User: The target is the BRCT domain of DNA ligase from Synechococcus sp.

Target sequence: AVSQVLAGKKFVITGTLPTLSRQQAKAWIESRGGKVTASVSRQTDYVVVGSDPGSKLKQAQALGIPLLSEAELLALDPK

Starting antibody Fv, with heavy (HC) and light (LC) chains each numbered sequentially: VH: EVQLVESGGGLVQPGGSLRLSCAASGFLLKLFQMNWVRQAPGKGLEWVGQIRAEYSGSTTHYAESVKGRFTISRDDSKNSLYLQMNSLKTEDTAVYYCARMLPALGGAFDYWGQGTTVTVSS VL: DIVMTQTPLSLSVTPGQPASISCKSSQSLVNRRGNTLLNWVLQKPGQSPQRLIYEVSNRASGVPDRFSGSGSGTDFTLKISRVEAEDVGVYYCMQALDLVTFGQGTKLEIK

Predicted starting complex, target first:
Amino acid sequence: AVSQVLAGKKFVITGTLPTLSRQQAKAWIESRGGKVTASVSRQTDYVVVGSDPGSKLKQAQALGIPLLSEAELLALDPK
Amino acid sequence: EVQLVESGGGLVQPGGSLRLSCAASGFLLKLFQMNWVRQAPGKGLEWVGQIRAEYSGSTTHYAESVKGRFTISRDDSKNSLYLQMNSLKTEDTAVYYCARMLPALGGAFDYWGQGTTVTVSS
Amino acid sequence: DIVMTQTPLSLSVTPGQPASISCKSSQSLVNRRGNTLLNWVLQKPGQSPQRLIYEVSNRASGVPDRFSGSGSGTDFTLKISRVEAEDVGVYYCMQALDLVTFGQGTKLEIK
């Protein structure tokens, strides 16, 4: 594992990210102890939002789940 | 390299106005939640307000002590954050910092500027 | 408003001795997802504030392991196992659950 900075945190990715593919973003999160799930739920800690986000953005807003840009995500463990 | 540089501080009389700027480099300001924090001479840190990222609607929030008098805005073309301060009072005298927040790490501020000094005095 | 209360407001410590700073919040800092939004900030003399500890107990990058944070709910503690001259400054606890508020600060000096 690269680190544990995201341990215990659950993420959903929506839309197209500017630099990472969905698979790359998932791997980045998981190598730092995070978990990526397909659906937004009340247990979701953050939603990573790219361009043209789908219904997951509205779901996150309705549940009050904090949003992150890809830039904000990567800033959590800068290299 | 991430850098935040405040400017626009100075001497102003009570009731006056002043606009502070925070120029960011090494990241796009609009993608992050940004905050203003002030520190009166010899005193502790006091949060002033915030602006959320563009994808969150750029919504703003303020400390009760400044609500209605201060306005936070952002200019994406200049990658700059602003604090418009109106109806200034002597208790607004402070060093003003801009700071970048990481909401996913407990809302900690990972970068701060050097600060700009505002003095409100007759 | 969530009030953050630090004790002591000032410490004078011989190099190599431990230091402990208490921070109490007027309400729980646990959000609905179970995260505790309590952070520690250090301001060294003549410098801007800097991140020290996030989410109660996690050291920011570059922070020596002699710094540790603990606590839960409303009661939090920052400890320095052996104080060094470079640790001089003002330590603030900070909550980010409901907007942001800081404690009053604790000034650490070398005796």

Expert: Every structure and effect described here is computed, not measured.

User: What happens with HC P103H and HC A104I together?

Expert: This mutant is predicted to bind far worse than the starting design, which remains the reference. In CDR-H3, the P103 backbone hydrogen-bonds to target Y46, while A104 nestles against target Y46, L68 and L76. The mutant cannot be placed reliably, so its contacts are unknown. Larger side chains may crowd this hydrophobic patch, but neither edit can be singled out.

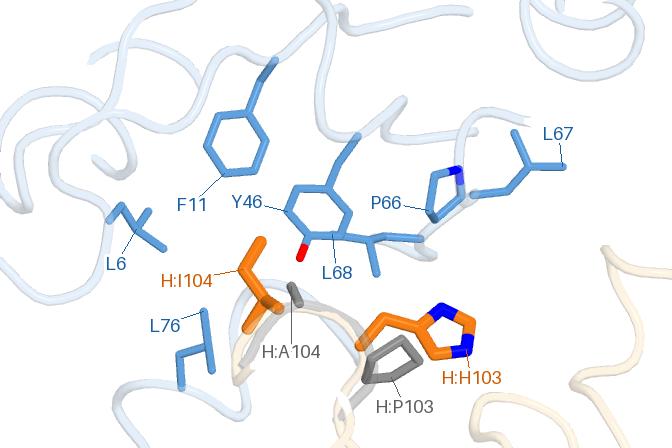
HC P103H and A104I near target Y46, L68 and L76, with old side chains gray, new ones orange and target residues blue. Here and below, any dashes link polar atoms that lie close in one sampled model; the text follows the consensus of the predictions, so the two can differ.

User: And HC P103I alone?

Expert: It outperforms the reference in silico by a wide margin. Isoleucine keeps the backbone hydrogen bond to target Y46 and adds packing against target L68. Covering that nonpolar strand residue probably helps, and removing the proline ring may also relax the loop. This mutant becomes the reference.

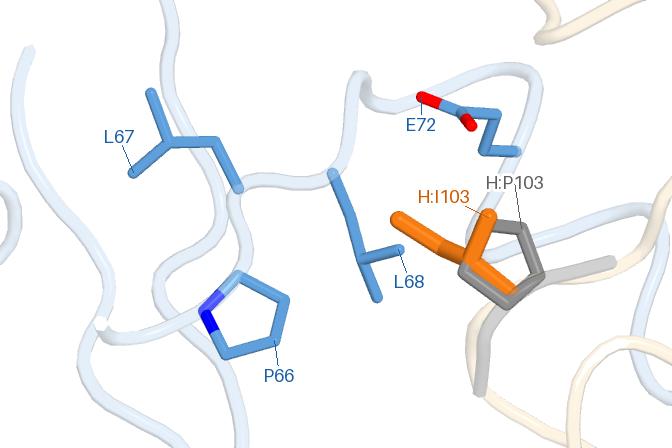
HC P103I beside target P66, L67, L68 and E72.

User: What does HC L105Y do?

Expert: Predicted binding is much weaker, so leucine stays. This CDR-H3 residue lies against target V5 and L76, and with tyrosine there is no dependable bound arrangement. A long, rigid ring with a polar tip plausibly fits poorly between those aliphatic side chains.

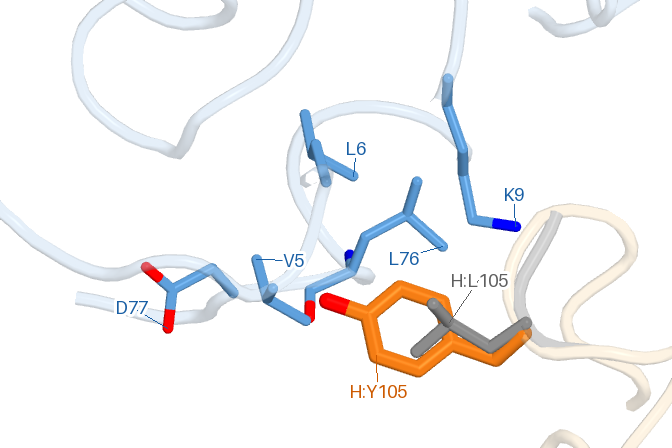
HC L105Y, overlaid on the reference pose, near target V5, K9 and L76.

User: How about HC I103L with LC Y54E?

Expert: The pair is predicted to be highly damaging and is dropped. HC L103 still touches target L68 but lacks the backbone hydrogen bond to Y46. In the LC framework, Y54 only grazes target V5, and glutamate makes no lasting contact. Leucine's different branching or the added negative charge could be responsible; this mutant does not separate them.

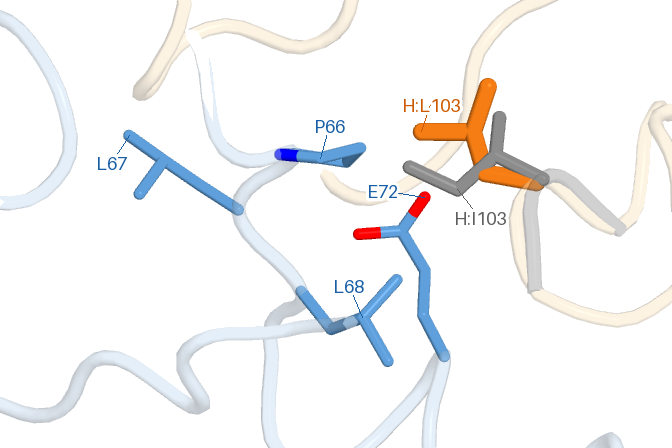
HC I103L next to target P66, L67, L68 and E72.

User: What about HC L105I plus LC R32S?

Expert: This is expected to be a far weaker binder, leaving the reference unchanged. Isoleucine at HC 105 keeps target L76 but loses V5. In CDR-L1, serine gives up the arginine's hydrogen bond to the target L63 backbone. Either loss may matter, and a new backbone hydrogen bond from HC A104 to target K9 apparently does not compensate.

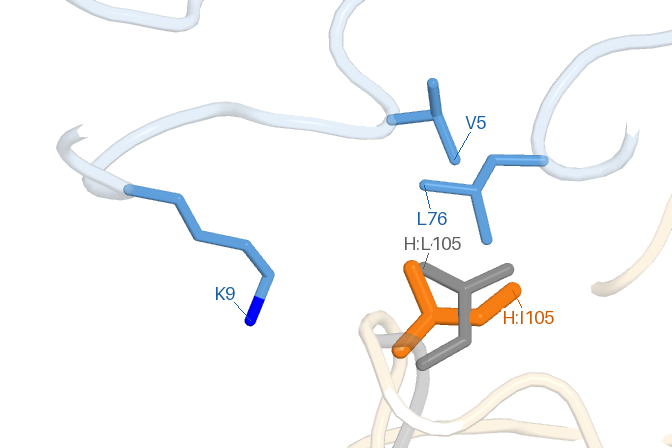
HC L105I with target V5, K9 and L76.

User: How does HC F32T fare?

Expert: It underperforms severely in silico, and phenylalanine is retained. The CDR-H1 ring rests across target A71, E72 and A75, on a helix. The threonine mutant's placement is too uncertain to read contacts from, but a small polar side chain probably cannot cover the same surface.

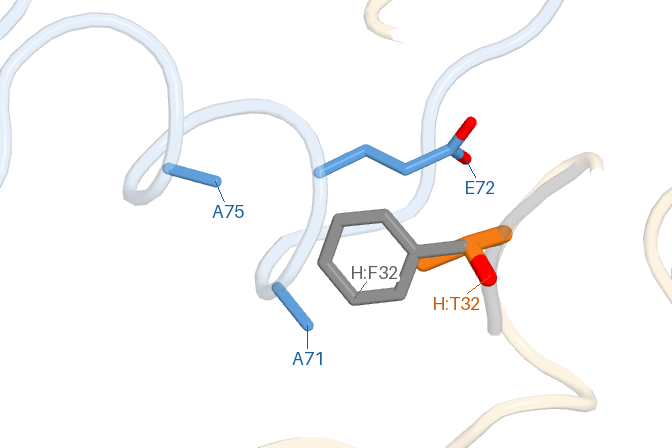
HC F32T, superimposed on the reference pose, by target A71, E72 and A75.

User: What is the effect of HC L31D with HC Y55R?

Expert: The mutant is predicted to bind better, and both edits enter the reference. In CDR-H1, D31 keeps the leucine's contact with target A71 but loses its packing and backbone hydrogen bond with S69. In CDR-H2, Y55 lies along target L67, L68 and S69, hydrogen-bonding to E72 and the S69 backbone. Arginine instead leans on target V49 and bonds to its backbone. HC L102 also loses target A75. These contacts do not readily explain the gain, and neither edit can take sole credit.

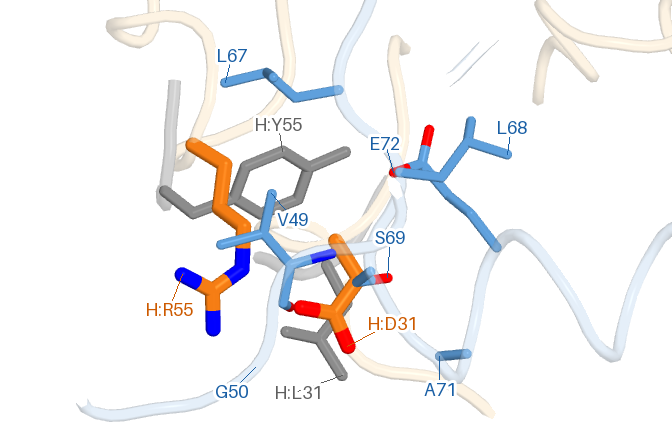
HC L31D and Y55R among target V49, L67, S69, A71 and E72.

User: And if HC R55V follows?

Expert: Predicted binding is stronger again, making this the reference. Valine leaves target V49 and settles on the strand residues L67, L68 and S69, while the backbone hydrogen bond from HC 31 to target S69 returns. A compact nonpolar side chain seems to suit this strand, and may let the neighbouring CDR-H1 seat more closely.

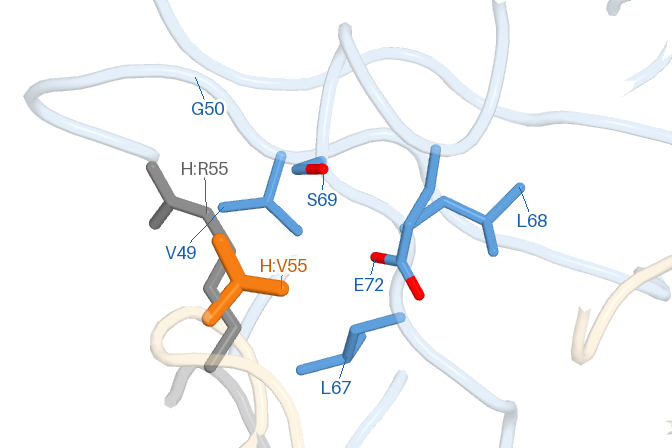
HC R55V with target V49, L67, L68 and S69.

User: What comes of HC I103Y and HC A104S?

Expert: Together they are predicted to be very damaging, so neither is kept. Tyrosine touches target P66 as well as L68, but loses the backbone hydrogen bond to Y46. Serine makes such a bond instead and preserves alanine's packing on target Y46, L68 and L76, while LC N35 gains a hydrogen bond to target K9. The contacts alone do not account for the drop. Aromatic bulk, or a hydroxyl in nonpolar surroundings, might be costly.

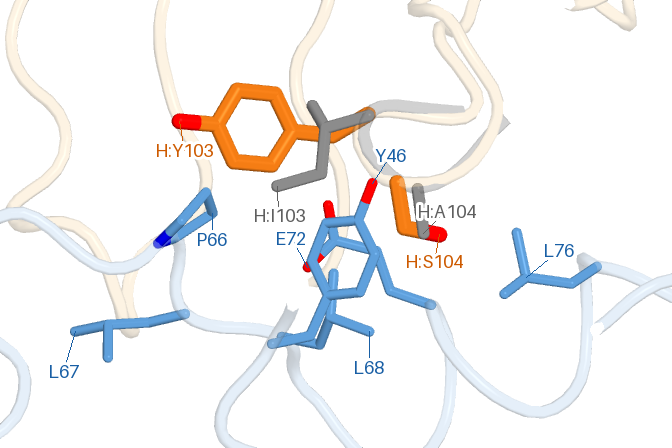
HC I103Y and A104S near target Y46, P66, L68 and L76.

User: How does HC I103V with LC R33N compare?

Expert: The combination is predicted to be tolerated, about level with the reference, which stays. Valine holds target L68 without the backbone hydrogen bond to Y46, suggesting that this bond is dispensable. In CDR-L1, R33 lies against the target loop residues T44, D45 and I65; asparagine touches D45 and hydrogen-bonds to the T44 backbone. Valine's beta-branching, shared with isoleucine, may be what HC 103 needs, although the two edits could also offset each other.

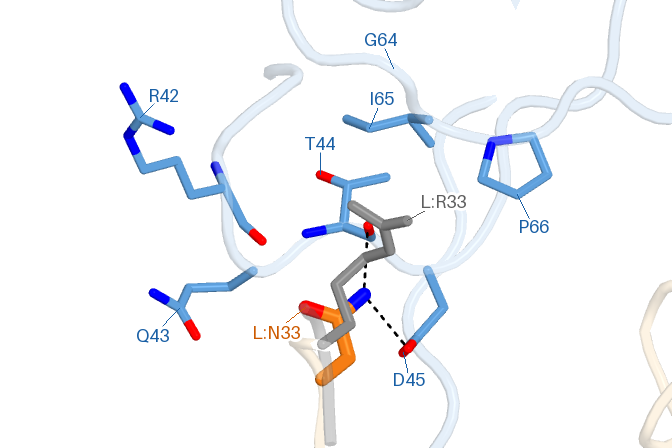
LC R33N beside target T44, D45 and I65.

User: What about HC F32K?

Expert: It is expected to be a much weaker binder and is set aside. Lysine reaches target A71 and E72 but loses A75, and forms no salt bridge with E72 despite the opposite charge. Taken with the threonine result, this suggests that the helix favors a broad hydrophobic face.

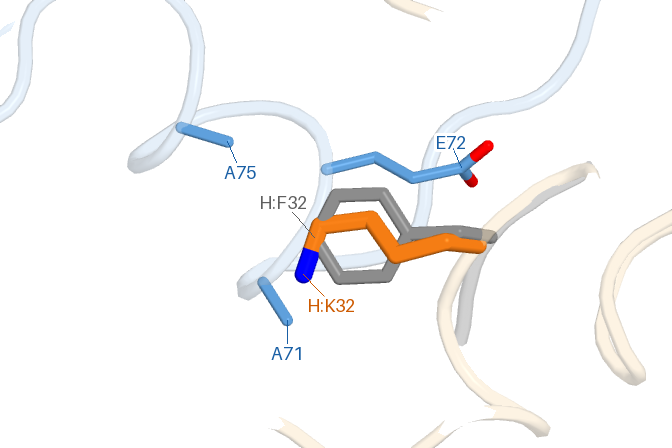
HC F32K against target A71, E72 and A75.

User: What does LC N35R change?

Expert: Predicted binding is essentially unchanged, and the reference keeps asparagine. This CDR-L1 residue's hydrogen bond to target D45 becomes a salt bridge, and arginine also contacts target K9 and bonds to the G8 backbone. HC A104 gains a backbone hydrogen bond to target K9. The cost of desolvating and ordering an arginine beside a lysine may cancel these additions.

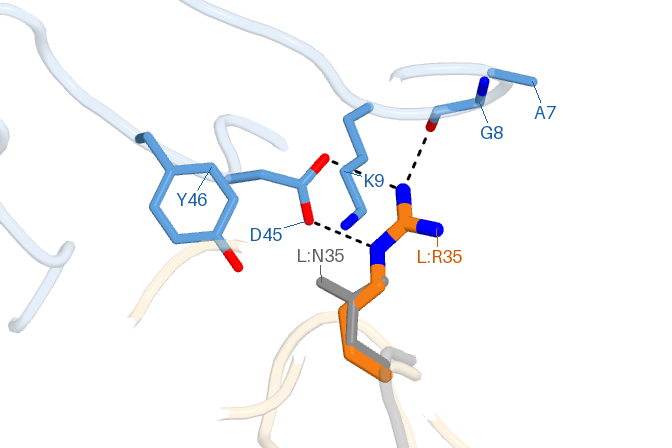
LC N35R near target G8, K9 and D45.

User: And HC G106L?

Expert: This mutant underperforms in silico, so glycine remains. Neither residue at this CDR-H3 position makes persistent contact with the target, so the effect is probably indirect, through loop shape. HC L105 loses target V5, HC A104 gains a backbone hydrogen bond to target Y46, and LC N35 switches its hydrogen bond from target D45 to K9.

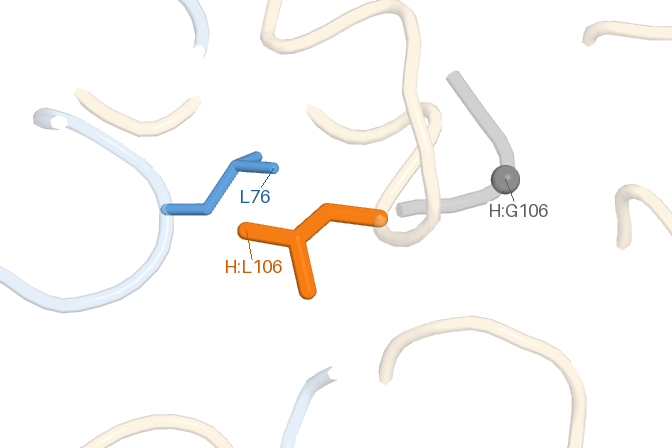
HC G106L shown with target L76.

User: How do HC D31S and HC A104V do together?

Expert: They are predicted to bind worse and are not carried forward. Serine retains the backbone hydrogen bond to target S69 but loses aspartate's packing on S69 and A71. Valine keeps alanine's partners, adding contact with target K9 and a backbone hydrogen bond to Y46. Lost packing at HC 31 or crowding at HC 104 could each explain the decline.

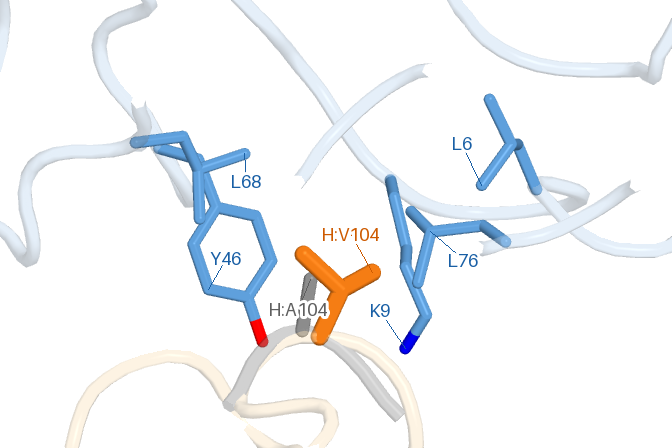
HC A104V among target K9, Y46, L68 and L76.

User: What happens with HC A53R?

Expert: Predicted binding is far weaker, and alanine stays. In CDR-H2, A53 just brushes target E72, whereas arginine packs against it, forms a salt bridge with it and bonds to the target L67 backbone. LC N35 also gains a hydrogen bond to target K9. However, HC V55 loses target L67 and L68, and HC D31 loses its backbone bond to target S69. The long side chain appears to displace neighbours whose contacts are worth more than its own.

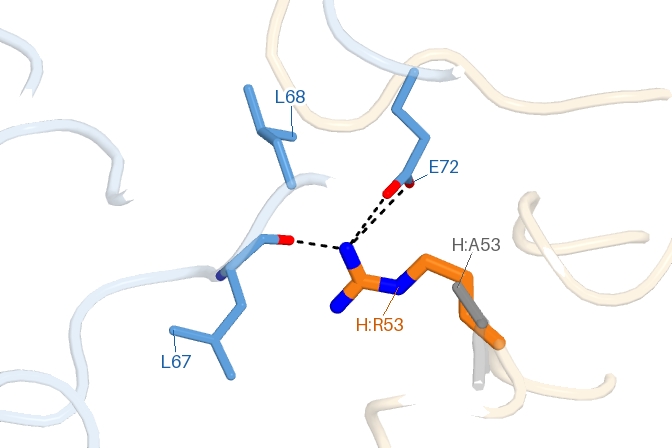
HC A53R by target L67, L68 and E72.

User: What about LC R32S with LC N58K?

Expert: This mutant performs about the same in silico, and the reference stands. LC R32 now only skims target L63 and G64, so little seems lost when serine fails to reach them. In CDR-L2, N58 has no stable target contact, and lysine puts a like charge near target K9 without an evident net penalty. This hints that HC L105I drove the earlier loss when paired with LC R32S, though the arginine made a hydrogen bond in that reference.

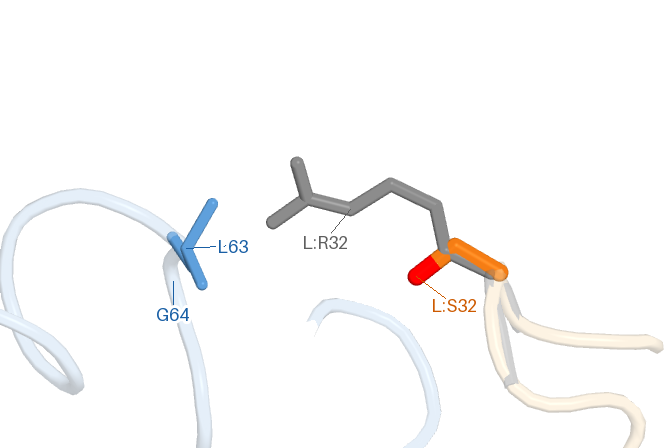
LC R32S near target L63 and G64.

User: Which design is best overall?

Expert: The mutant carrying HC L31D, Y55V and P103I relative to the start. It is predicted to bind far better than the starting design, with a confidently modelled interface.

Its sequence: VH: EVQLVESGGGLVQPGGSLRLSCAASGFLLKDFQMNWVRQAPGKGLEWVGQIRAEVSGSTTHYAESVKGRFTISRDDSKNSLYLQMNSLKTEDTAVYYCARMLIALGGAFDYWGQGTTVTVSS VL: DIVMTQTPLSLSVTPGQPASISCKSSQSLVNRRGNTLLNWVLQKPGQSPQRLIYEVSNRASGVPDRFSGSGSGTDFTLKISRVEAEDVGVYYCMQALDLVTFGQGTKLEIK

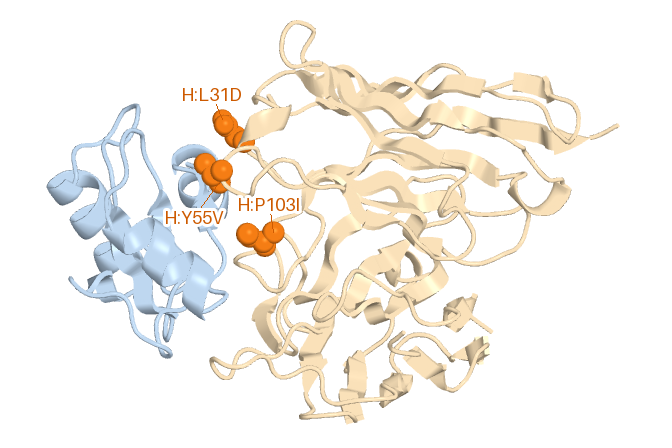
The whole final complex, with the target pale blue, the binder pale orange and the side chains that differ from the start as orange spheres.

User: What does this target want from a binder?

Expert: The predictions favor closely fitted nonpolar side chains in CDR-H3. That means a beta-branched residue at HC 103, with isoleucine best supported, on target L68; leucine at HC 105 spanning target V5 and L76; and probably a small alanine at HC 104 against target Y46, L68 and L76, though that position changes only in paired edits. HC L102, never varied, covers target A75 and L76, and glycine is preferred to leucine at HC 106.

Alongside, they favor phenylalanine at HC 32 on the target helix and compact valine at HC 55 on the L67 to S69 strand, with HC D31 bonding through its backbone to target S69. The LC supplies a more polar edge: R33 and N35 meet target D45, and the unvaried E55 pairs with target K9. Several LC edits appear tolerated, but none brings a predicted gain.

The predictions argue against threonine or lysine at HC 32, tyrosine at HC 105 and arginine at HC 53. Extra hydrogen bonds or salt bridges are not expected to strengthen binding when they come at the cost of the hydrophobic packing.